# Side-chain recognition between a minibinder and a Sporocytophaga heme-binding protein

Target, a heme-binding protein from Sporocytophaga: MELNHKQAKEILNAIIFELEKRGKYAVVAIADAHGELLAFEKMDNTKLPSIANAINKAYTAARTQKNTSEIGKALKDPVKGYDIAFYGDPKICGWGGGVPVIANGKVIGAAAVSGLSQEEDEDIAMIGVGHLTVK

Starting binder, 73 residues: HVSPEEIAALRRELRRVYLEAFGIHEEADRKLEATGQDWEKVEDSDEIDQRLLDVNRRLEAAARRLKAARAAQ

Predicted complex (target, then binder):
Amino acid sequence: MELNHKQAKEILNAIIFELEKRGKYAVVAIADAHGELLAFEKMDNTKLPSIANAINKAYTAARTQKNTSEIGKALKDPVKGYDIAFYGDPKICGWGGGVPVIANGKVIGAAAVSGLSQEEDEDIAMIGVGHLTVK
Amino acid sequence: HVSPEEIAALRRELRRVYLEAFGIHEEADRKLEATGQDWEKVEDSDEIDQRLLDVNRRLEAAARRLKAARAAQ
């Protein structure tokens, strides 16, 4: 099963609702299992780079099947200091806030938030994904 | 053809730019928290936006150089 447009809108709307509830501003991107954009929303008052960052976080989470914060942790490791990002895909990023959407043990897409702290971006993305009902 | 030494140098450069970018992101996060999460209230937000856009552009360039070099091996 792959994430479809209706499901992408459900996740996006849940994320926007949470942002509005907290009184926060961000950019939201939802990607399919291939990392291609399904849904996008930019709120006012966001950092300029957050547009591209949200899209790249969703791409990265879908294709690496990991939270983007895990990629960033690997990049910062003083001993290993490398991972898949060093192999030259310019869209792979290590900024926290992108998370996979998982159904029945499989990654079916990804959701990303950009514009807050990396920890809060990730937290809100996880909440949004949690609103998706999969059987 | 590119040498293993050239590949290693390109990897180090990409990592160096990523670490610089993390530093700018951490600065931005700290300043945003000080305003209660309102980017418009960050005094130097325009300057930080430009630094992030620039470092993202440099990350893309470094990643493309590494990809091209690996394809040429």
């Amino acid at each position: 099963m792959e994430l479809n447009h209706k499901q992408a809108k459900e996740i996006l709307n849940a994320i926007i609702f949470e942002l509005e509830k907290r009184g926060k501003y961000a950019v939201v991107a939802i990607a399919d299992a291939h990392g291609e954009l399904l849904a996008f929303e930019k709120m006012d008052n966001t950092k300029l780079p957050s547009i591209a960052n949200a899209i790249n976080k969703a791409y990265t989470a879908a294709r690496t099947q990991k939270n983007t914060s895990e990629i960033g942790k690997a990049l910062k490791d003083p001993v290993k200091g490398y991972d898949i990002a060093f192999y030259g895909d310019p869209k792979i990023c290590g900024w926290g806030g992108g998370v996979p959407v998982i159904a029945n043990g499989k990654v079916i897409g990804a959701a990303a938030v950009s514009g807050l702290s990396q920890e809060e971006d990730e937290d809100i993305a996880m909440i949004g994904v949690g609103h998706l009902t999969v059987k | 053809h590119v040498s293993p030494e050239e590949i290693a140098a390109l990897r180090r450069e990409l990592r160096r730019v990523y670490l610089e970018a993390f530093g700018i992101h951490e600065e931005a996060d700290r300043k945003l928290e000080a305003t209660g999460q309102d980017w418009e209230k960050v005094e130097d937000s325009d300057e930080i936006d430009q630094r992030l856009l620039d470092v993202n552009r440099r990350l893309e360039a470094a990643a493309r150089r590494l990809k091209a070099a690996r394809a040429a091996q």

The binder lays two helices and their connecting loop across the target. Helix 1 covers a patch formed by target L75, K76, F86 and W95, then continues toward L116 and S117. The loop approaches target K24 and K47, and helix 2 runs from target L48 and P49 to G88 and P90.

Every structure and binding effect described here is predicted by computation, not measured. Mutations always refer to the binder, and each mutant is built on and compared with the incumbent, the best design so far.

(1) For R15N+Y18I, predicted binding deteriorates sharply. In helix 1 of the incumbent, R15 hydrogen-bonds to the backbone of target L75 and D77, while binder Y18 rests on target L75 and W95 and bonds to the I92 backbone. The shorter replacements plausibly cannot span these distances, but the mutant has no reliable modelled placement, so its contacts are unknown.

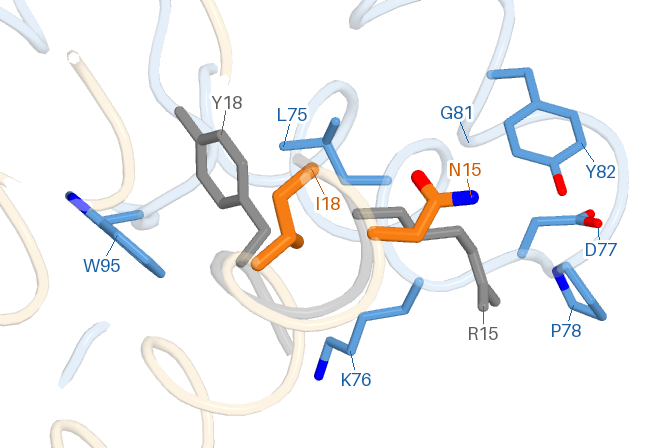
R15N+Y18I near target L75, D77 and W95, with old side chains gray, new ones orange and target residues blue. In every panel, a dashed line is a polar contact in that particular model; the text follows the consensus of the predictions, so the two can differ.

(2) Upon R15G+A21L, the complex is predicted to form less readily. Glycine removes the arginine side chain that bonds to the target backbone, and leucine adds bulk where binder A21 meets target W95. Either could be responsible, and the mutant's position on the target is again uncertain.

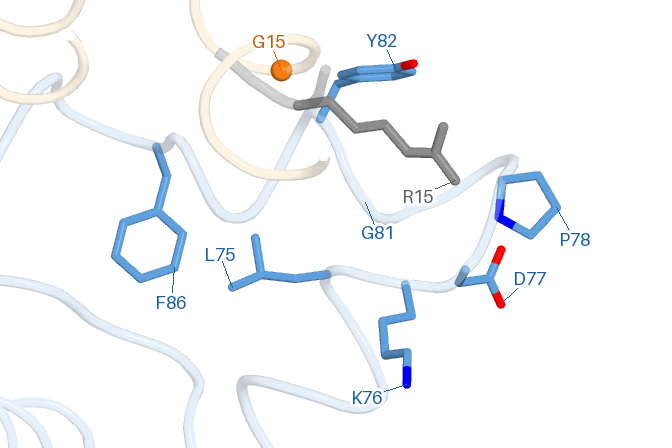
R15G beside target L75, D77 and F86.

(3) With D49Y+E60N, predicted binding stays about where it was. In helix 2, Y49 still lies against target L48 and P49 but lacks the aspartate's bond to the L48 backbone, and binder N60 only grazes target P90. Aromatic packing may offset these losses. The starting design remains the incumbent.

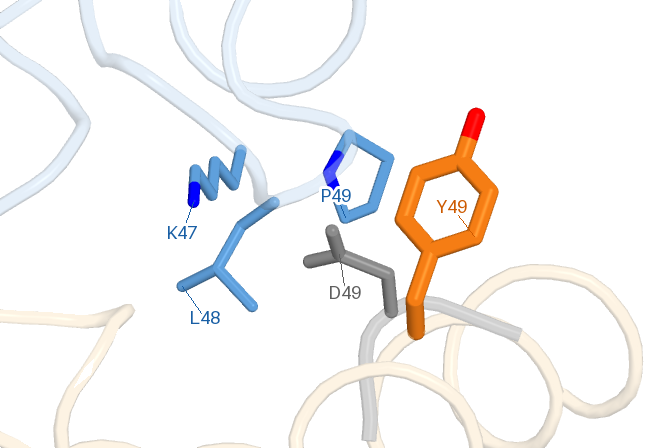
D49Y beside target K47, L48 and P49.

(4) Following D49E, the modelled complex is much more stable. Glutamate keeps the bond to the target L48 backbone and the contact with P49, and now lies along K47 in place of L48. Its extra methylene probably lets it pack while still reaching the backbone. Elsewhere, binder D29 gains contact with target Q118, and binder L14 shifts from target F86 to A85. D49E is carried forward.

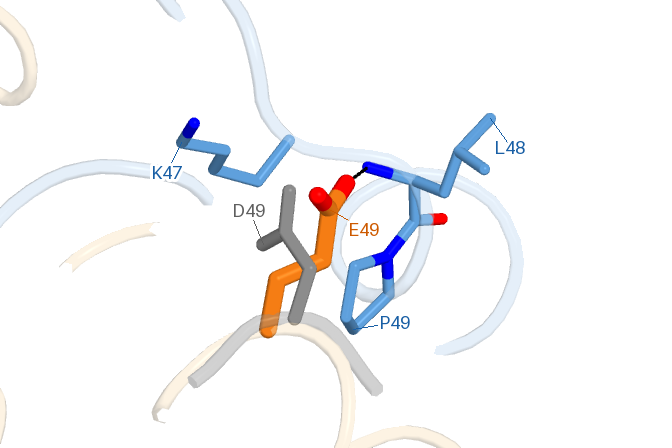
D49E beside target K47, L48 and P49.

(5) The predicted affinity of D29N comes out far behind the incumbent's. In helix 1, D29 hydrogen-bonds to both the backbone and side chain of target Q118, whereas asparagine keeps only the backbone bond. Binder Y18 also loses its bond to target I92. Since size barely changes, the site appears to prefer a carboxylate, with two accepting oxygens, to an amide.

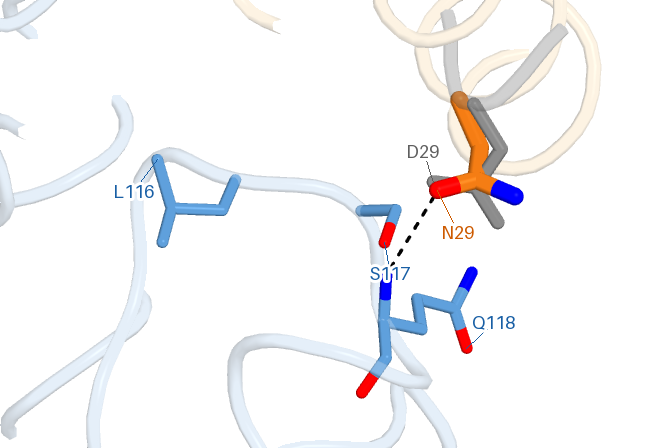
D29N beside target L116, S117 and Q118.

(6) Computed binding after H25E deteriorates greatly. The histidine ring in helix 1 lies against target W95; glutamate gives up that contact and bonds to target N53. Binder Q37 also loses its bonds to target S117 and E120. The new hydrogen bond seems poor compensation for the lost ring packing and loop contacts.

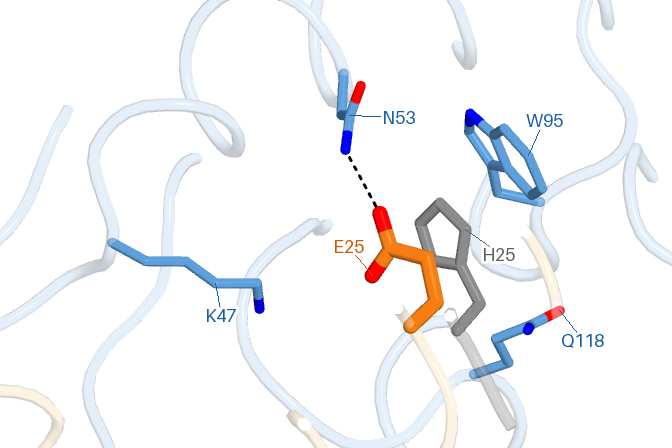
H25E among target K47, N53, W95 and Q118.

(7) For L14N+E49D, predicted binding falls steeply. Binder N14 touches target A85 as leucine does, though it brings a polar amide to a nonpolar contact. Binder D49 retains the bond to target L48 but loses the packing against K47 and P49. Meanwhile binder D29 leaves target Q118 for a salt bridge with K47. Undoing the gain of mutant 4 probably explains part of the decline.

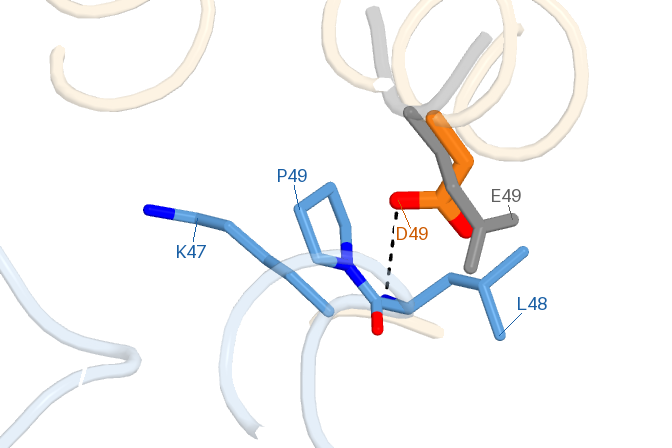
E49D beside target K47, L48 and P49.

(8) Upon R15F+F22Y, the complex is expected to form less readily. Binder F15 touches target G81 but loses Y82, and its ring cannot donate a hydrogen bond to the D77 backbone. Binder Y22 keeps target G72, K76 and W95 but loses L75 and G94. The added hydroxyl may fit this snug site poorly, although the two mutations are not separated.

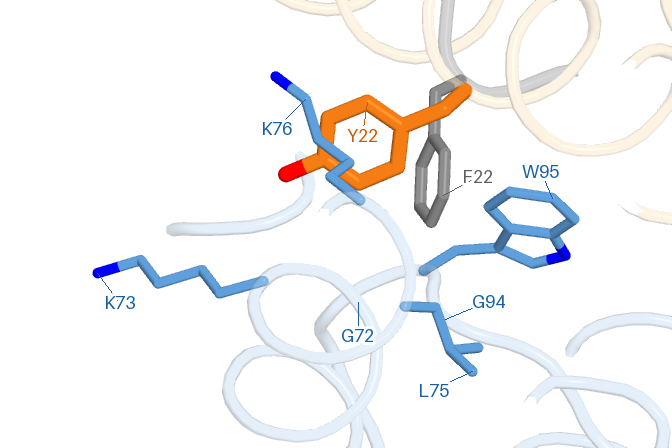
F22Y among target G72, L75, K76, G94 and W95.

(9) With A21V+S45G, predicted binding gets much worse. Valine still meets target W95, and binder position 45 loses only a glancing contact with target K47, so the direct contacts explain little. Both replacements favor helices less than the originals, which might underlie the loss of bonds from binder Q37 to target E120 and from binder N56 to target N53.

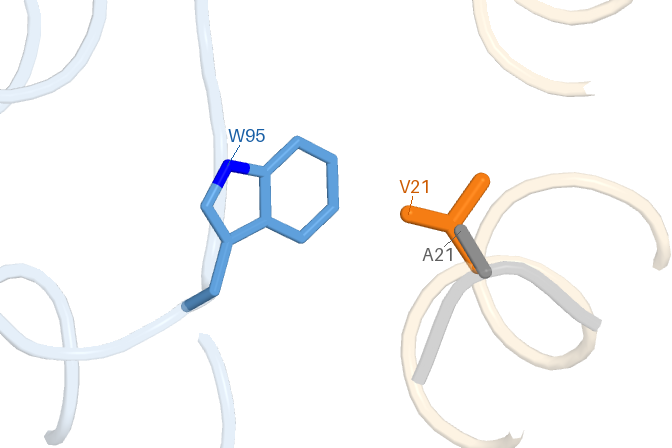
A21V beside target W95.

(10) Following L53D+E60I, the modelled complex is far less stable. In helix 2, L53 covers target L48 and P49, while aspartate finds no lasting partner. Binder I60 keeps the contact with target P90, but the binder loop loses bonds to target S117 and G115. Placing a charge opposite a nonpolar patch is a likely cost, though isoleucine may contribute.

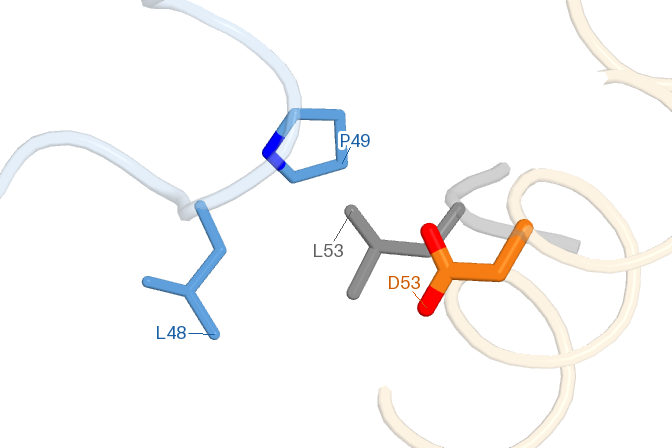
L53D beside target L48 and P49.

(11) The predicted affinity of Y18Q+L52M comes out behind. Glutamine merely brushes target L75 and A85, giving up the tyrosine's packing against W95 and its bond to the I92 backbone. Methionine meets target P49 just as leucine does, so the missing aromatic ring is the likelier cause.

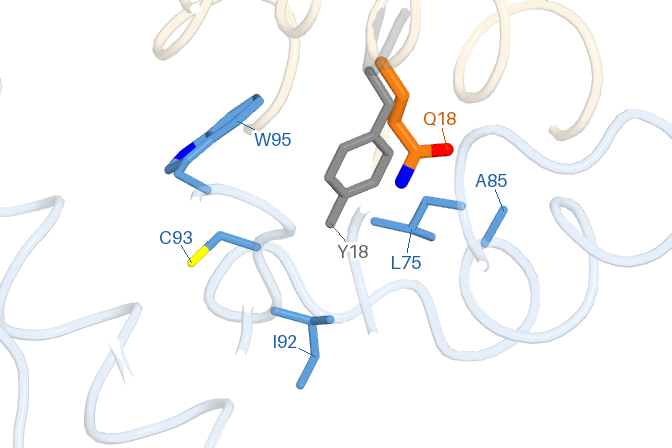
Y18Q among target L75, A85, I92 and W95.

(12) Computed binding after E26R deteriorates. In helix 1, E26 forms a salt bridge with target K76; arginine loses it and only skims target Q118. Binder Y18 also loses its bond to target I92, and binder F22 its contact with target L75. Reversing the charge beside a lysine apparently disturbs the neighboring aromatic contacts too.

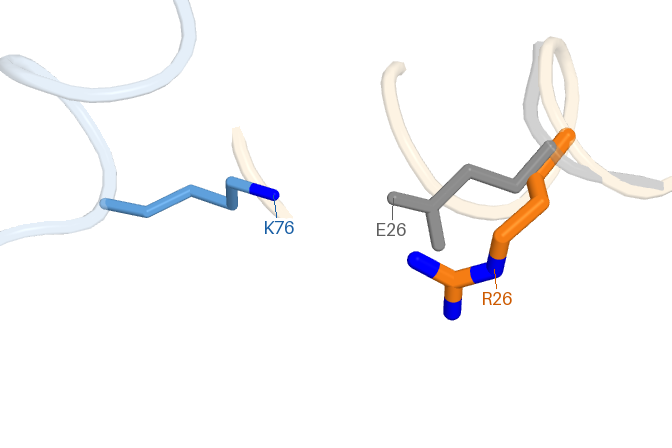
E26R beside target K76.

(13) For R15E+Y18G, predicted binding weakens greatly. Binder E15 touches target Y82 but makes no bond to the D77 backbone, and glycine leaves target L75, I92 and W95 without their tyrosine partner. Binder L19 also loses target K76. As in mutant 1, both positions change together, so their shares are unknown.

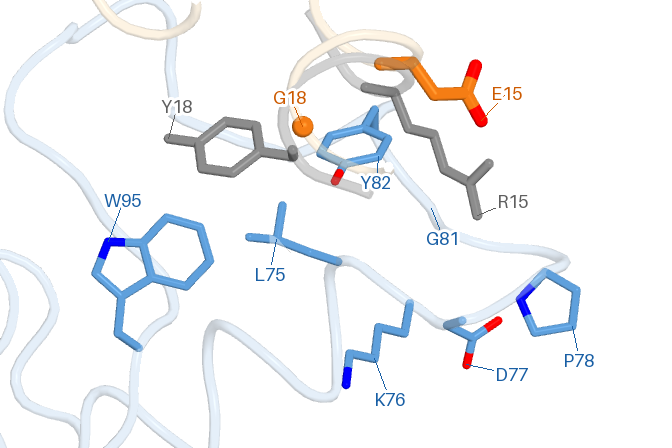
R15E+Y18G near target L75, D77, Y82 and W95.

(14) Upon H25Q+Q37G, the complex is predicted to form much less readily. Binder Q25 lacks the histidine's packing against target W95. In the binder loop, Q37 bonds to target S117 and E120, whereas glycine makes only faint contacts with target K24, Y25 and L116. Binder D29 loses its bonds to target Q118 as well, suggesting that two patches loosen at once.

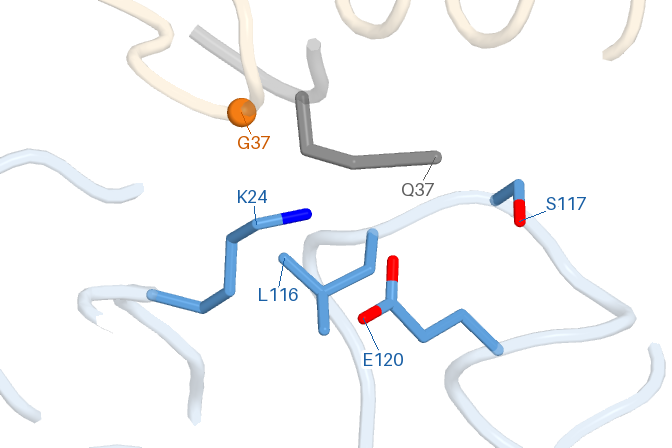
Q37G among target K24, L116, S117 and E120.

(15) With A8Q+Q37E, predicted binding gets better. Binder E37 keeps both bonds to target S117 and adds packing against it, although the bond to target E120 gives way to a close approach of like charges. Nearby target K24 may temper that repulsion. Binder position 8 has no persistent target contact before or after, which points to the loop mutation without isolating it. Both mutations join the incumbent.

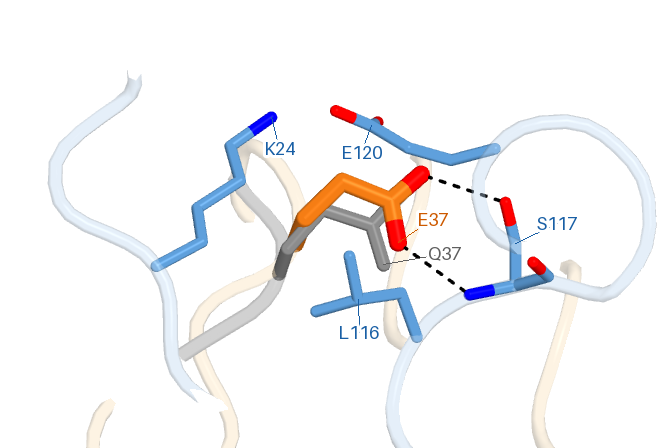
Q37E among target K24, L116, S117 and E120.

(16) Following E37D+E49D, the modelled complex is less stable. Each acid keeps its charge and loses a methylene. Binder D37 forms a salt bridge with target K24 but no longer reaches S117 or L116. Binder D49 loses target K47, and binder D29 again trades target Q118 for K47, as in mutant 7. Reach thus appears to matter even when charge is conserved.

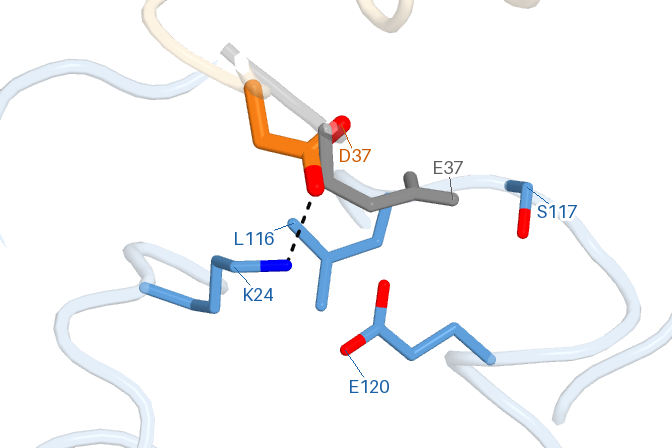
E37D among target K24, L116, S117 and E120.

(17) The predicted affinity of R11W+E60K comes out ahead. Early in helix 1, R11 touches target F86, while tryptophan spreads over target G81, Y82 and A85. Binder R15 gains target P78 and gives up its bond to D77. Binder K60 meets target P90 as glutamate does. The broad indole surface offers a plausible explanation, but the charge reversal may also help. Both mutations are kept.

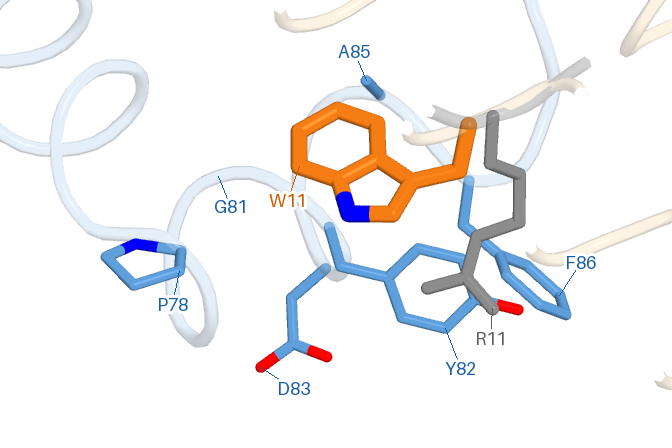
R11W among target G81, Y82, A85 and F86.

The best design overall carries A8Q+R11W+Q37E+D49E+E60K and is predicted to bind far better than the start.

Final sequence: HVSPEEIQALWRELRRVYLEAFGIHEEADRKLEATGEDWEKVEDSDEIEQRLLDVNRRLKAAARRLKAARAAQ

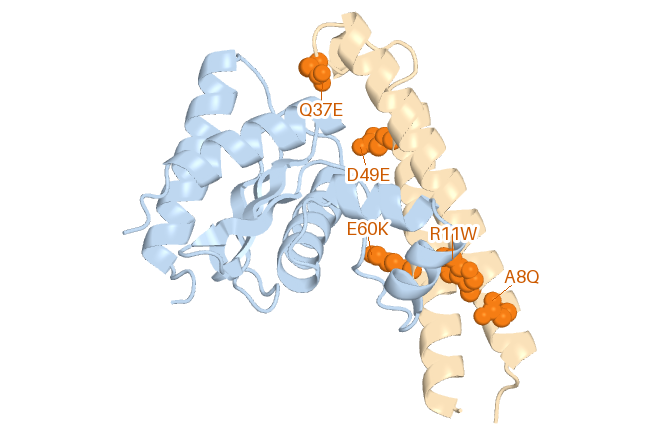
The final complex, with the target pale blue, the binder pale orange and the side chains of A8Q+R11W+Q37E+D49E+E60K as orange spheres.

The predictions favor a binder that surrounds target W95 with the rings of binder Y18, F22 and H25 and a small A21. They also favor nonpolar side chains at binder 52 and 53 over target P49, and an arginine at binder 15 that can bond to the target backbone. Tryptophan at binder 11 is favored in combination with lysine at 60.

Around this packing, the preferred binder places acids of particular lengths: E26 opposite target K76, D29 at target Q118, E37 at target S117 and E49 at the target L48 backbone. Single mutations support the choices at binder 25, 26, 29 and 49, while the rest depend on pairs. On the binder, the predictions argue against removing the rings, reversing the charge at 26, neutralizing 29, shortening 37 or 49, and putting an acid at 53.